Scientist: How does a nanobody grip a surface that mixes acidic side chains with a hydrophobic patch? That is the problem posed by this site on the RNA-binding protein KhpA.

The target sequence is: MKNLLEFILIHLVEHPEDVSIEERENGDTTEFIIHVHAEDMGRVIGKGGSVIHAIRNISRIRAVKEGIRARVIVEDQEPTQQASEDQSSETPSDET

The starting nanobody is: QVQLVESGGGLVQAGGSLRLSCAASGFDASRYSLYWYRQAPGKEREWVAAIRFRRGSEEYADSVKGRFTISRDNAKNTVYLQMNSLKPEDTAVYYCYVYRDDVYWGQGTQVTVSA

Structure prediction before any mutation:
Amino acid sequence: MKNLLEFILIHLVEHPEDVSIEERENGDTTEFIIHVHAEDMGRVIGKGGSVIHAIRNISRIRAVKEGIRARVIVEDQEPTQQASEDQSSETPSDET
Amino acid sequence: QVQLVESGGGLVQAGGSLRLSCAASGFDASRYSLYWYRQAPGKEREWVAAIRFRRGSEEYADSVKGRFTISRDNAKNTVYLQMNSLKPEDTAVYYCYVYRDDVYWGQGTQVTVSA
């Protein structure tokens, strides 16, 4: 997974020397955090998110082949927090 | 609802200064990287500056380095672009940008620098 993402990214960006993939475990999911130069961020995301969606689609197919659950995250974003999706750590309330 | 609203643009003479604001609503801007872009007439939109969340850094395009400063006011949920020593080449519509669950752009604010 990591080598595939690096290969794709170094061919999309103007600063390939700043490309890195951080691999992190989060429960049963492996998170792949894309790090790129700030000038390249909009290029990696693409208009309307089109480029990052394509990267995620390729990555999903690769994850099936590797037998892993994978999430591709663009750097410097707040990572998915369980508090926003998981109510088990909060007081049970009428918020749903 | 996620929204970005730019303000503070205007007409200024070369060598002058302007401060742009990007007011964020519907999310906590202090937990995200925010970017300034600009688009001159007949040109593609280009990156200008960024305030990076995890890195905790402020980064600039070479063309504005030393003249522009990005900053943040968490109490107002607002990101600023201080533009000093303005040149006619800085004339553009300036946009703020965030990527979270989707791509969000502000409406843009016009900056015009006269010779």

Colleague: The structures and outcomes here are all computed, and none is measured in an assay. Numbering runs sequentially along each chain, without an antibody scheme. At the start, binder Arg31, Arg52 and Arg55 form salt bridges with the target's acidic stretch from Glu75 to Glu78. Binder Tyr35 and Trp47 lie around target Ala38, and binder Tyr99 rests on target Ile45, Ile52 and Val74. Each candidate mutates the parent, the best nanobody so far, and is compared with it.

Scientist: What impact do Ser33Tyr and Tyr35Ile, both in CDR1, have on binding?

Colleague: Predicted binding drops sharply, and the candidate cannot be placed reliably. In the parent, Ser33 makes a backbone hydrogen bond with target Asp76, and Tyr35 lies against target Ala38 and Met41. A ring at 33 may crowd that close approach, while isoleucine at 35 has less reach. Either could be responsible.

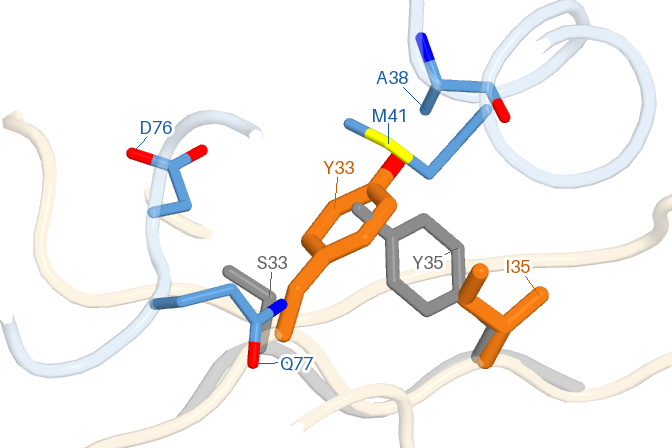
Ser33Tyr and Tyr35Ile are overlaid on the parent's pose near target Ala38, Met41 and Asp76, with old side chains gray, new ones orange and target residues blue. Only one of the repeated predictions is pictured each time, with dashes for its possible hydrogen bonds; only those that persist from model to model count as bonds in the text.

Scientist: Do Tyr97Gln and Val103Ser in CDR3 loosen the hold?

Colleague: Yes, the modelled hold is much reduced, with no dependable pose. Tyr97 only grazes target Gly42 and Ile45, and Val103 sits against target Gly48. Smaller, polar replacements may cover this surface poorly or unsettle the loop.

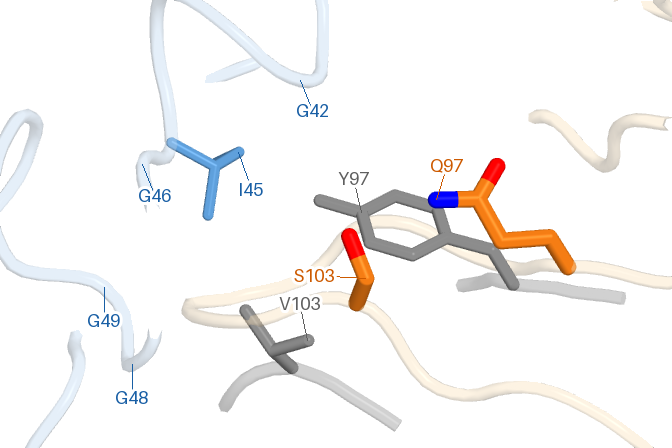
Tyr97Gln and Val103Ser are shown with target Gly42, Ile45 and Gly48.

Scientist: What's the verdict on Arg31Ile in CDR1 with Tyr99His in CDR3?

Colleague: Very unfavorable: predicted binding is far weaker and the pose uncertain. Isoleucine cannot reproduce Arg31's salt bridge with target Glu78. Tyr99 covers the hydrophobic patch and hydrogen-bonds to target Arg56, and the smaller, more polar histidine is probably a poor substitute. The two effects cannot be separated.

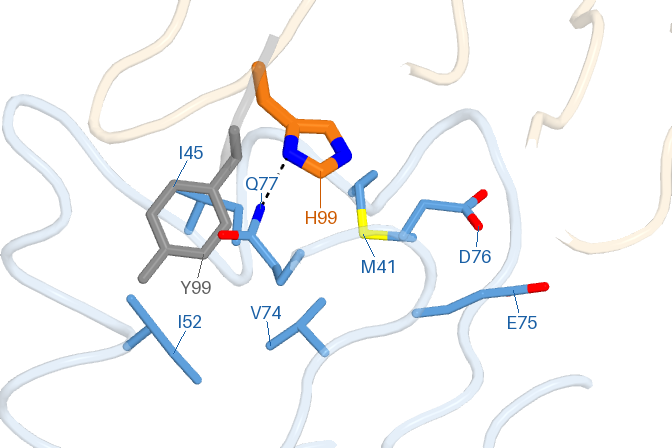
Tyr99His is shown with target Ile45, Ile52 and Val74.

Scientist: Is the Ser33Gln, Tyr97Gly candidate a weaker or stronger partner?

Colleague: Much weaker, the prediction suggests, and no convincing complex emerges. Glutamine adds length where the binder's backbone meets target Asp76. Glycine removes the ring beside target Gly42 and Ile45 and may make CDR3 too flexible.

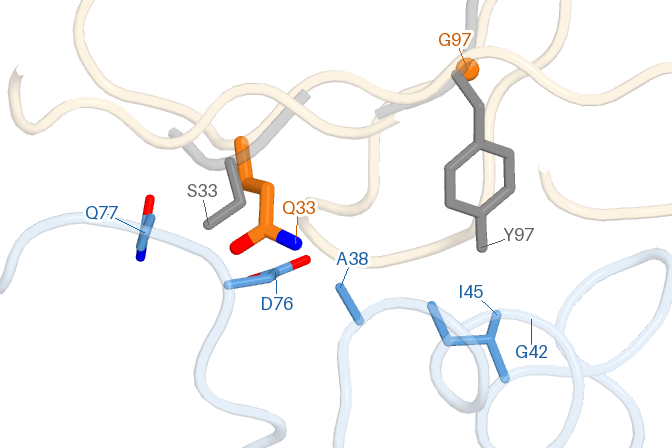
Ser33Gln and Tyr97Gly are shown with target Gly42, Ile45 and Asp76.

Scientist: How do Arg31Met and Tyr99Gln affect binding strength?

Colleague: Computed strength falls steeply, again without a trustworthy pose. Methionine keeps much of arginine's length but offers no charge to target Glu78. Glutamine can form hydrogen bonds, yet lacks the broad face that Tyr99 lays on target Ile45, Ile52 and Val74.

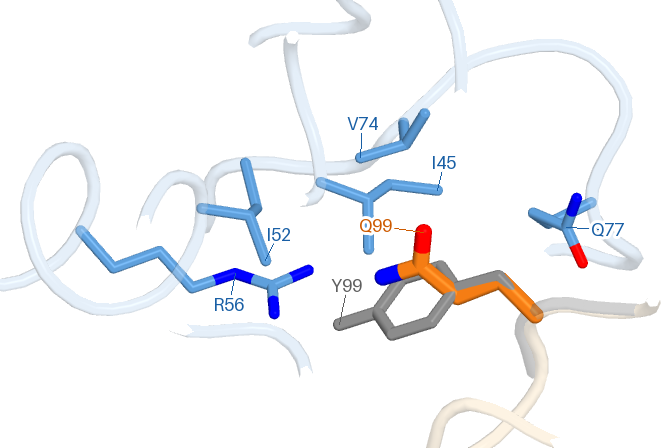
Tyr99Gln is overlaid on the parent's pose beside target Ile45, Ile52, Arg56 and Val74.

Scientist: Does pairing Tyr97Ile with Tyr99His reduce the hold?

Colleague: Yes, greatly, in the prediction, and the binder finds no clear placement. Both tyrosines near target Ile45 are replaced, while Arg31 stays. Histidine at 99 has now appeared in two poor candidates, which casts suspicion on it, though it always has a companion mutation.

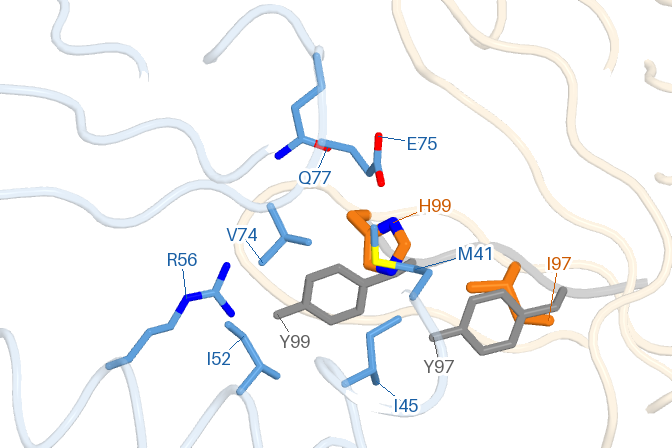
Tyr97Ile and Tyr99His are shown with target Met41, Ile45, Ile52 and Val74.

Scientist: And the verdict on Arg55Tyr in CDR2 with Tyr97Trp?

Colleague: Unfavorable: weaker predicted binding. Arg55's salt bridge with target Glu75 disappears, and the tyrosine finds no lasting contact. Trp97 does settle against target Met41 and Ile45, but binder Arg31 loses its bridge to target Glu78, and binder Val103 leaves target Gly48. The added packing apparently cannot offset those losses.

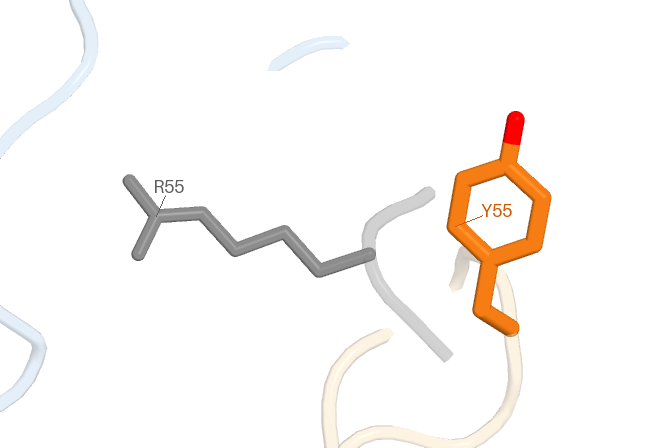
Arg55Tyr is shown with the parent overlaid on the new pose and no target residue close enough to draw.

Scientist: Do Ser33Gly and Tyr99Phe make a weaker or stronger partner?

Colleague: Apparently neither, by the prediction, so the parent stays. Glycine keeps the backbone hydrogen bond with target Asp76. Phenylalanine loses the bond to target Arg56, but still covers the hydrophobic patch and also touches target Gln77. In CDR2, Phe53 gains contacts with target Asp76 and Gln77, and Arg54 with target Ile33. The ring at 99 seems to matter more than its hydroxyl here, although those gains could mask a cost.

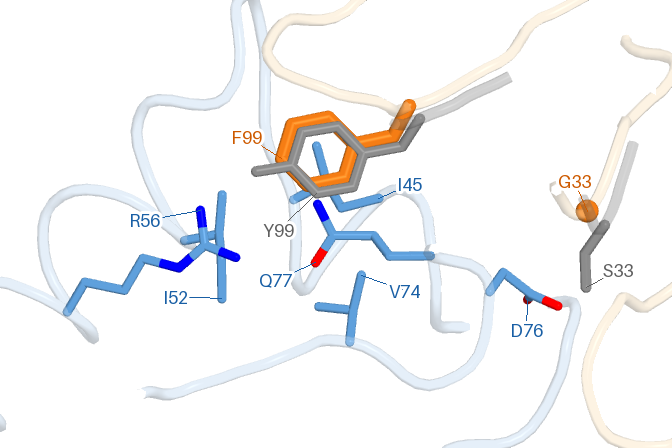
Ser33Gly and Tyr99Phe are shown with target Ile45, Ile52, Arg56, Val74 and Asp76.

Scientist: What is the impact of Arg31Thr with Ser33Asn?

Colleague: Predicted binding decreases, and the pose is unresolved. Threonine cannot form the salt bridge with target Glu78, and asparagine adds bulk beside target Asp76. Both are polar, so polarity alone seems insufficient in this part of CDR1.

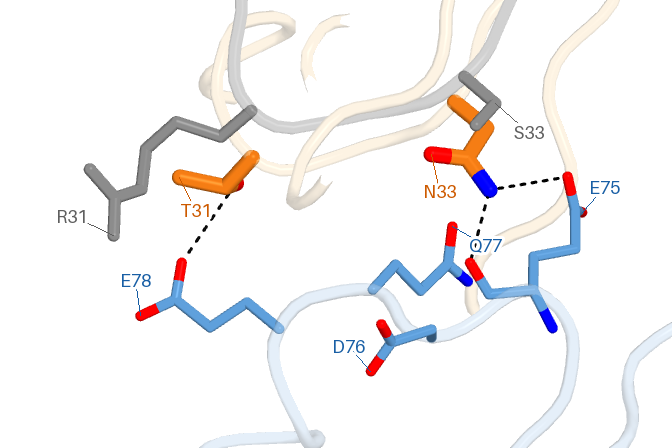
Arg31Thr and Ser33Asn are shown with target Asp76, Gln77 and Glu78.

Scientist: Do Ser57Thr in CDR2 and Asp102Asn in CDR3 weaken the hold?

Colleague: No, the predicted hold becomes firmer, and this candidate is the new parent. The contacts at these positions don't explain it: residue 57 has no stable partner before or after, and residue 102 only brushes target Gly48 in both. Removing a negative charge might help against an acidic target, but that is an inference, and threonine could contribute too.

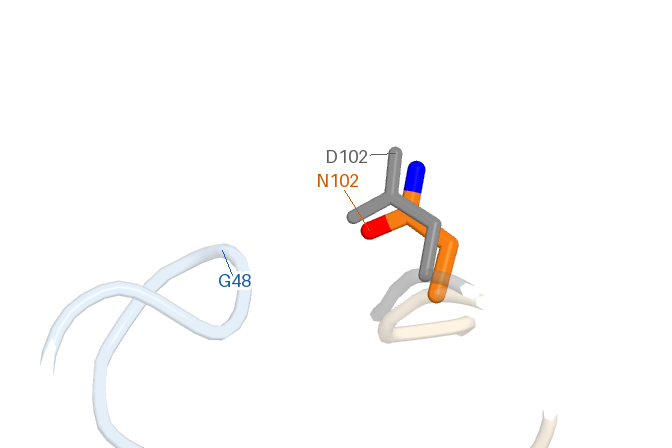
Asp102Asn is shown beside target Gly48.

Scientist: What's the verdict on Ser33Gly with Arg100Val in CDR3?

Colleague: Indifferent: no real change in predicted binding, and neither is kept. In this parent, Ser33 touches and hydrogen-bonds to target Asp76. Glycine bonds to it through the backbone, while binder Arg52 and Phe53 add contacts there. Residue 100 bonds to target Gln77 through its backbone, which valine can do as well as arginine.

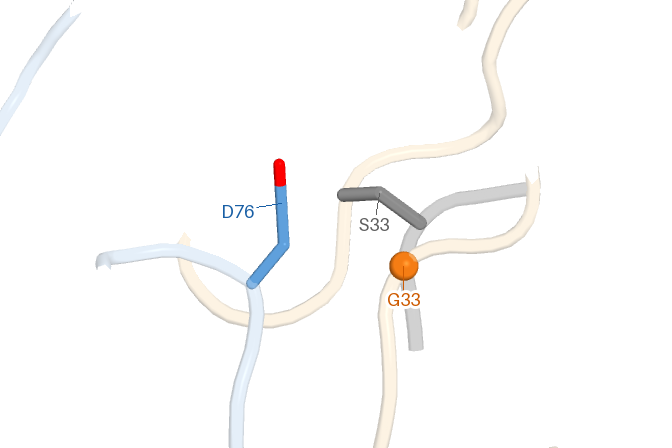
Ser33Gly is shown beside target Asp76.

Scientist: Is the candidate with Tyr99Phe and Arg100Phe weaker or stronger?

Colleague: Weaker, as modelled. Phe100 keeps the backbone bond to target Gln77. Phe99 still touches target Ile45 and Gln77, but loses Ile52, Val74 and the hydrogen bond to Arg56. Binder Arg54 also loses its bond to the target's Gln77 backbone. Since Tyr99Phe is tolerated alongside Ser33Gly in the earlier parent, its effect may depend on its surroundings, or Phe100 may be the burden.

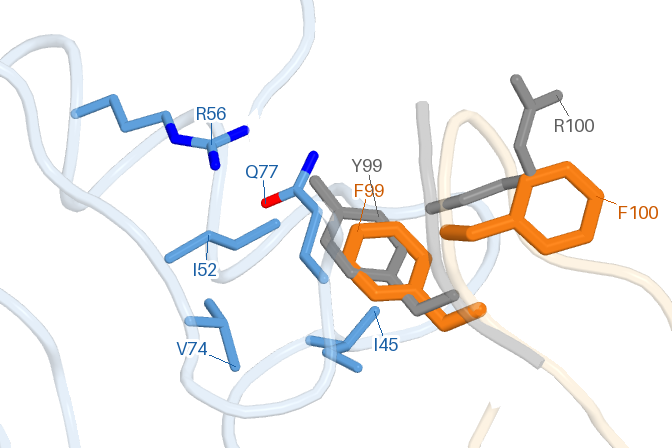
Tyr99Phe and Arg100Phe are shown with target Ile45, Ile52, Arg56, Val74 and Gln77.

Scientist: How does binding respond to Phe53Arg and Glu58Pro in CDR2?

Colleague: Predicted binding increases, and both mutations pass into the next parent. Phe53 has no steady partner in the outgoing parent, whereas Arg53 lies against target Thr80 and hydrogen-bonds to it. Residue 58 makes no lasting contact in either form.

The pose also shifts. Binder Arg54 trades bonds to the target's Glu75 and Gln77 backbone for a salt bridge with Glu22 and contact with Glu78. Binder Tyr99 gains a hydrogen bond to target Gln77, while binder Arg52 gives up its bridge to target Asp76. Both mutations make the binder more positive, which plausibly suits this acidic surface, and proline may stiffen the loop. Neither can take sole credit.

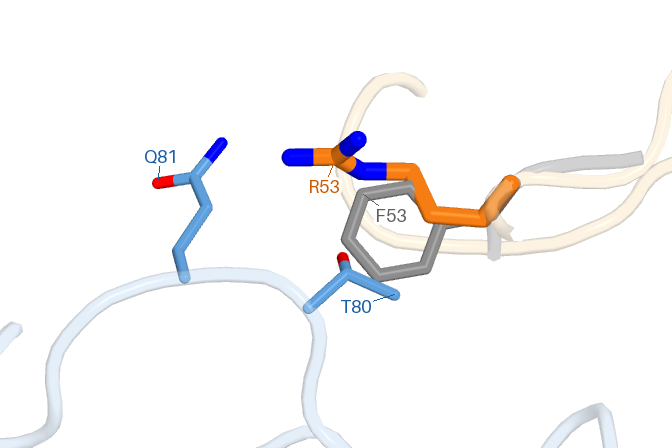
Phe53Arg is shown near target Thr80 and Gln81, with the parent overlaid on the new pose.

Scientist: Do Phe27Leu and Ser33Trp in CDR1 reduce the hold?

Colleague: Yes, the expected hold is far weaker, with no credible pose. Phe27 has no regular target contact, though it may support the loop. Tryptophan replaces the serine bonded to target Asp76. Every larger residue tried at 33 appears in a poorer candidate, which suggests limited room.

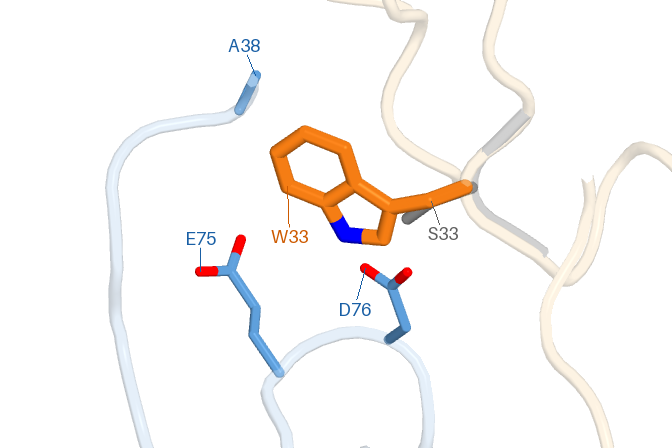
Ser33Trp is overlaid on the parent's pose near target Ala38, Glu75 and Asp76.

Scientist: What's the verdict on Gly26Ala in CDR1 with Tyr104Met in CDR3?

Colleague: Strongly unfavorable: much weaker predicted binding. Neither position contacts the target consistently, before or after, so the interface offers no explanation. Glycine permits unusual backbone angles and tyrosine may brace the loop, so an effect on the binder's shape is possible.

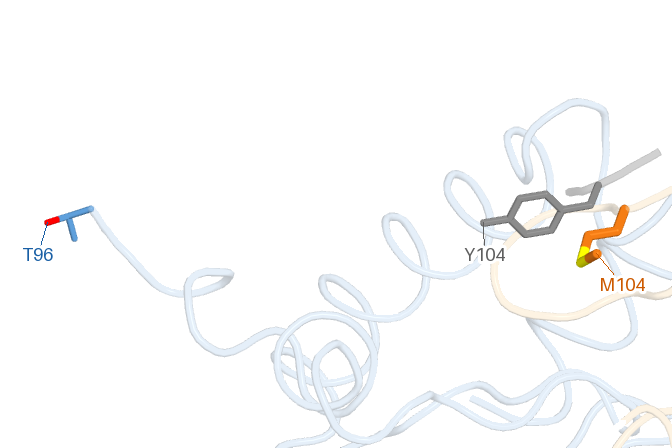
Tyr104Met is shown with target Thr96.

Scientist: Do Asp28Asn and Tyr35Phe in CDR1 give a weaker or stronger partner?

Colleague: Far weaker, the prediction indicates. Residue 28 has no steady contact either way. Phe35 keeps target Ala38 and Met41, but loses the contact and hydrogen bond that Tyr35 makes with target Asp76 in this parent. The pose moves, and binder Arg54 loses target Glu22, Glu75 and Glu78. The hydroxyl may anchor the arrangement, although Asp28Asn could share the blame. Removing a negative charge evidently guarantees nothing.

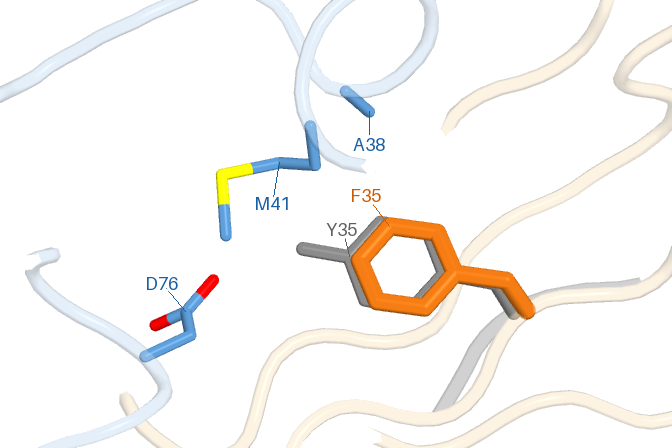
Tyr35Phe is shown with target Ala38, Met41 and Asp76.

Scientist: What impact do Gly26Leu and Tyr104Ser have?

Colleague: Computed binding decreases greatly. Again, neither position has a stable target contact in either form, but the pose shifts. Binder Tyr99 slides from target Arg56 and Val74 toward Met41 and Gly42, and binder Glu59 leaves target Ala38. The cause is presumably indirect, and could lie at either position.

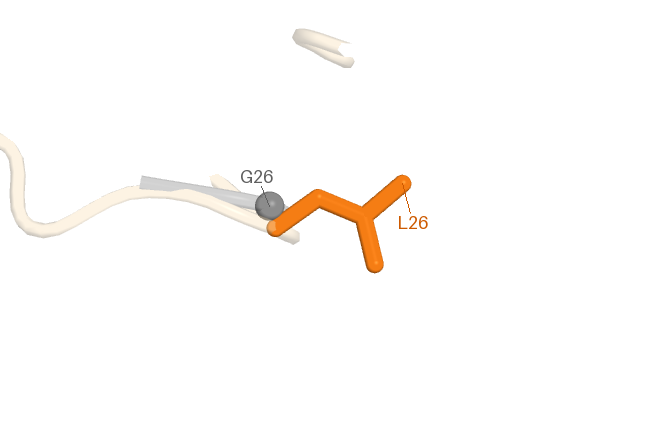
Gly26Leu is shown with the parent overlaid on the new pose and no target residue within drawing range.

Scientist: Which design comes out best overall?

Colleague: The one carrying Ser57Thr, Asp102Asn, Phe53Arg and Glu58Pro. Its predicted binding is far better than the starting nanobody's, though the modelled interface is only moderately confident.

Its sequence is: QVQLVESGGGLVQAGGSLRLSCAASGFDASRYSLYWYRQAPGKEREWVAAIRRRRGTPEYADSVKGRFTISRDNAKNTVYLQMNSLKPEDTAVYYCYVYRDNVYWGQGTQVTVSA

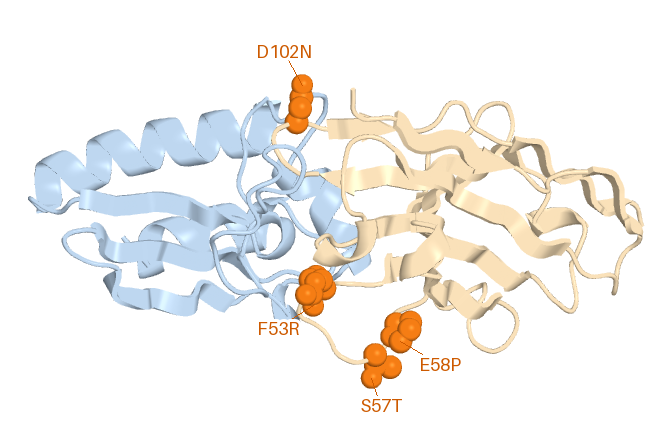
The whole final complex is shown with the target pale blue, the binder pale orange and the side chains that differ from the start as orange spheres.

Scientist: So what does this target want from a binder?

Colleague: The predictions favor an arginine-rich CDR2, with Arg52 and Arg55 pairing with target Glu75, Arg54 with Glu22, and Arg53 hydrogen-bonding to Thr80. They favor a small serine or glycine at binder position 33 and a tyrosine at 35, both beside target Asp76. Position 99 suits a large aromatic side chain, most dependably tyrosine, which covers target Ile45 and Val74 and bonds to Arg56 and Gln77. Binder Trp47 against target His37 to Glu39, and binder Val103 against target Gly48, add further packing.

They disfavor bulk at binder position 33, smaller polar residues at 99, and replacing Tyr35, Arg55 or Tyr97, or Arg31 while it bridges to target Glu78. They also warn against changing binder Gly26 and Tyr104 together, even though neither steadily touches the target. Because every mutation comes in a pair, these remain inferences about individual positions.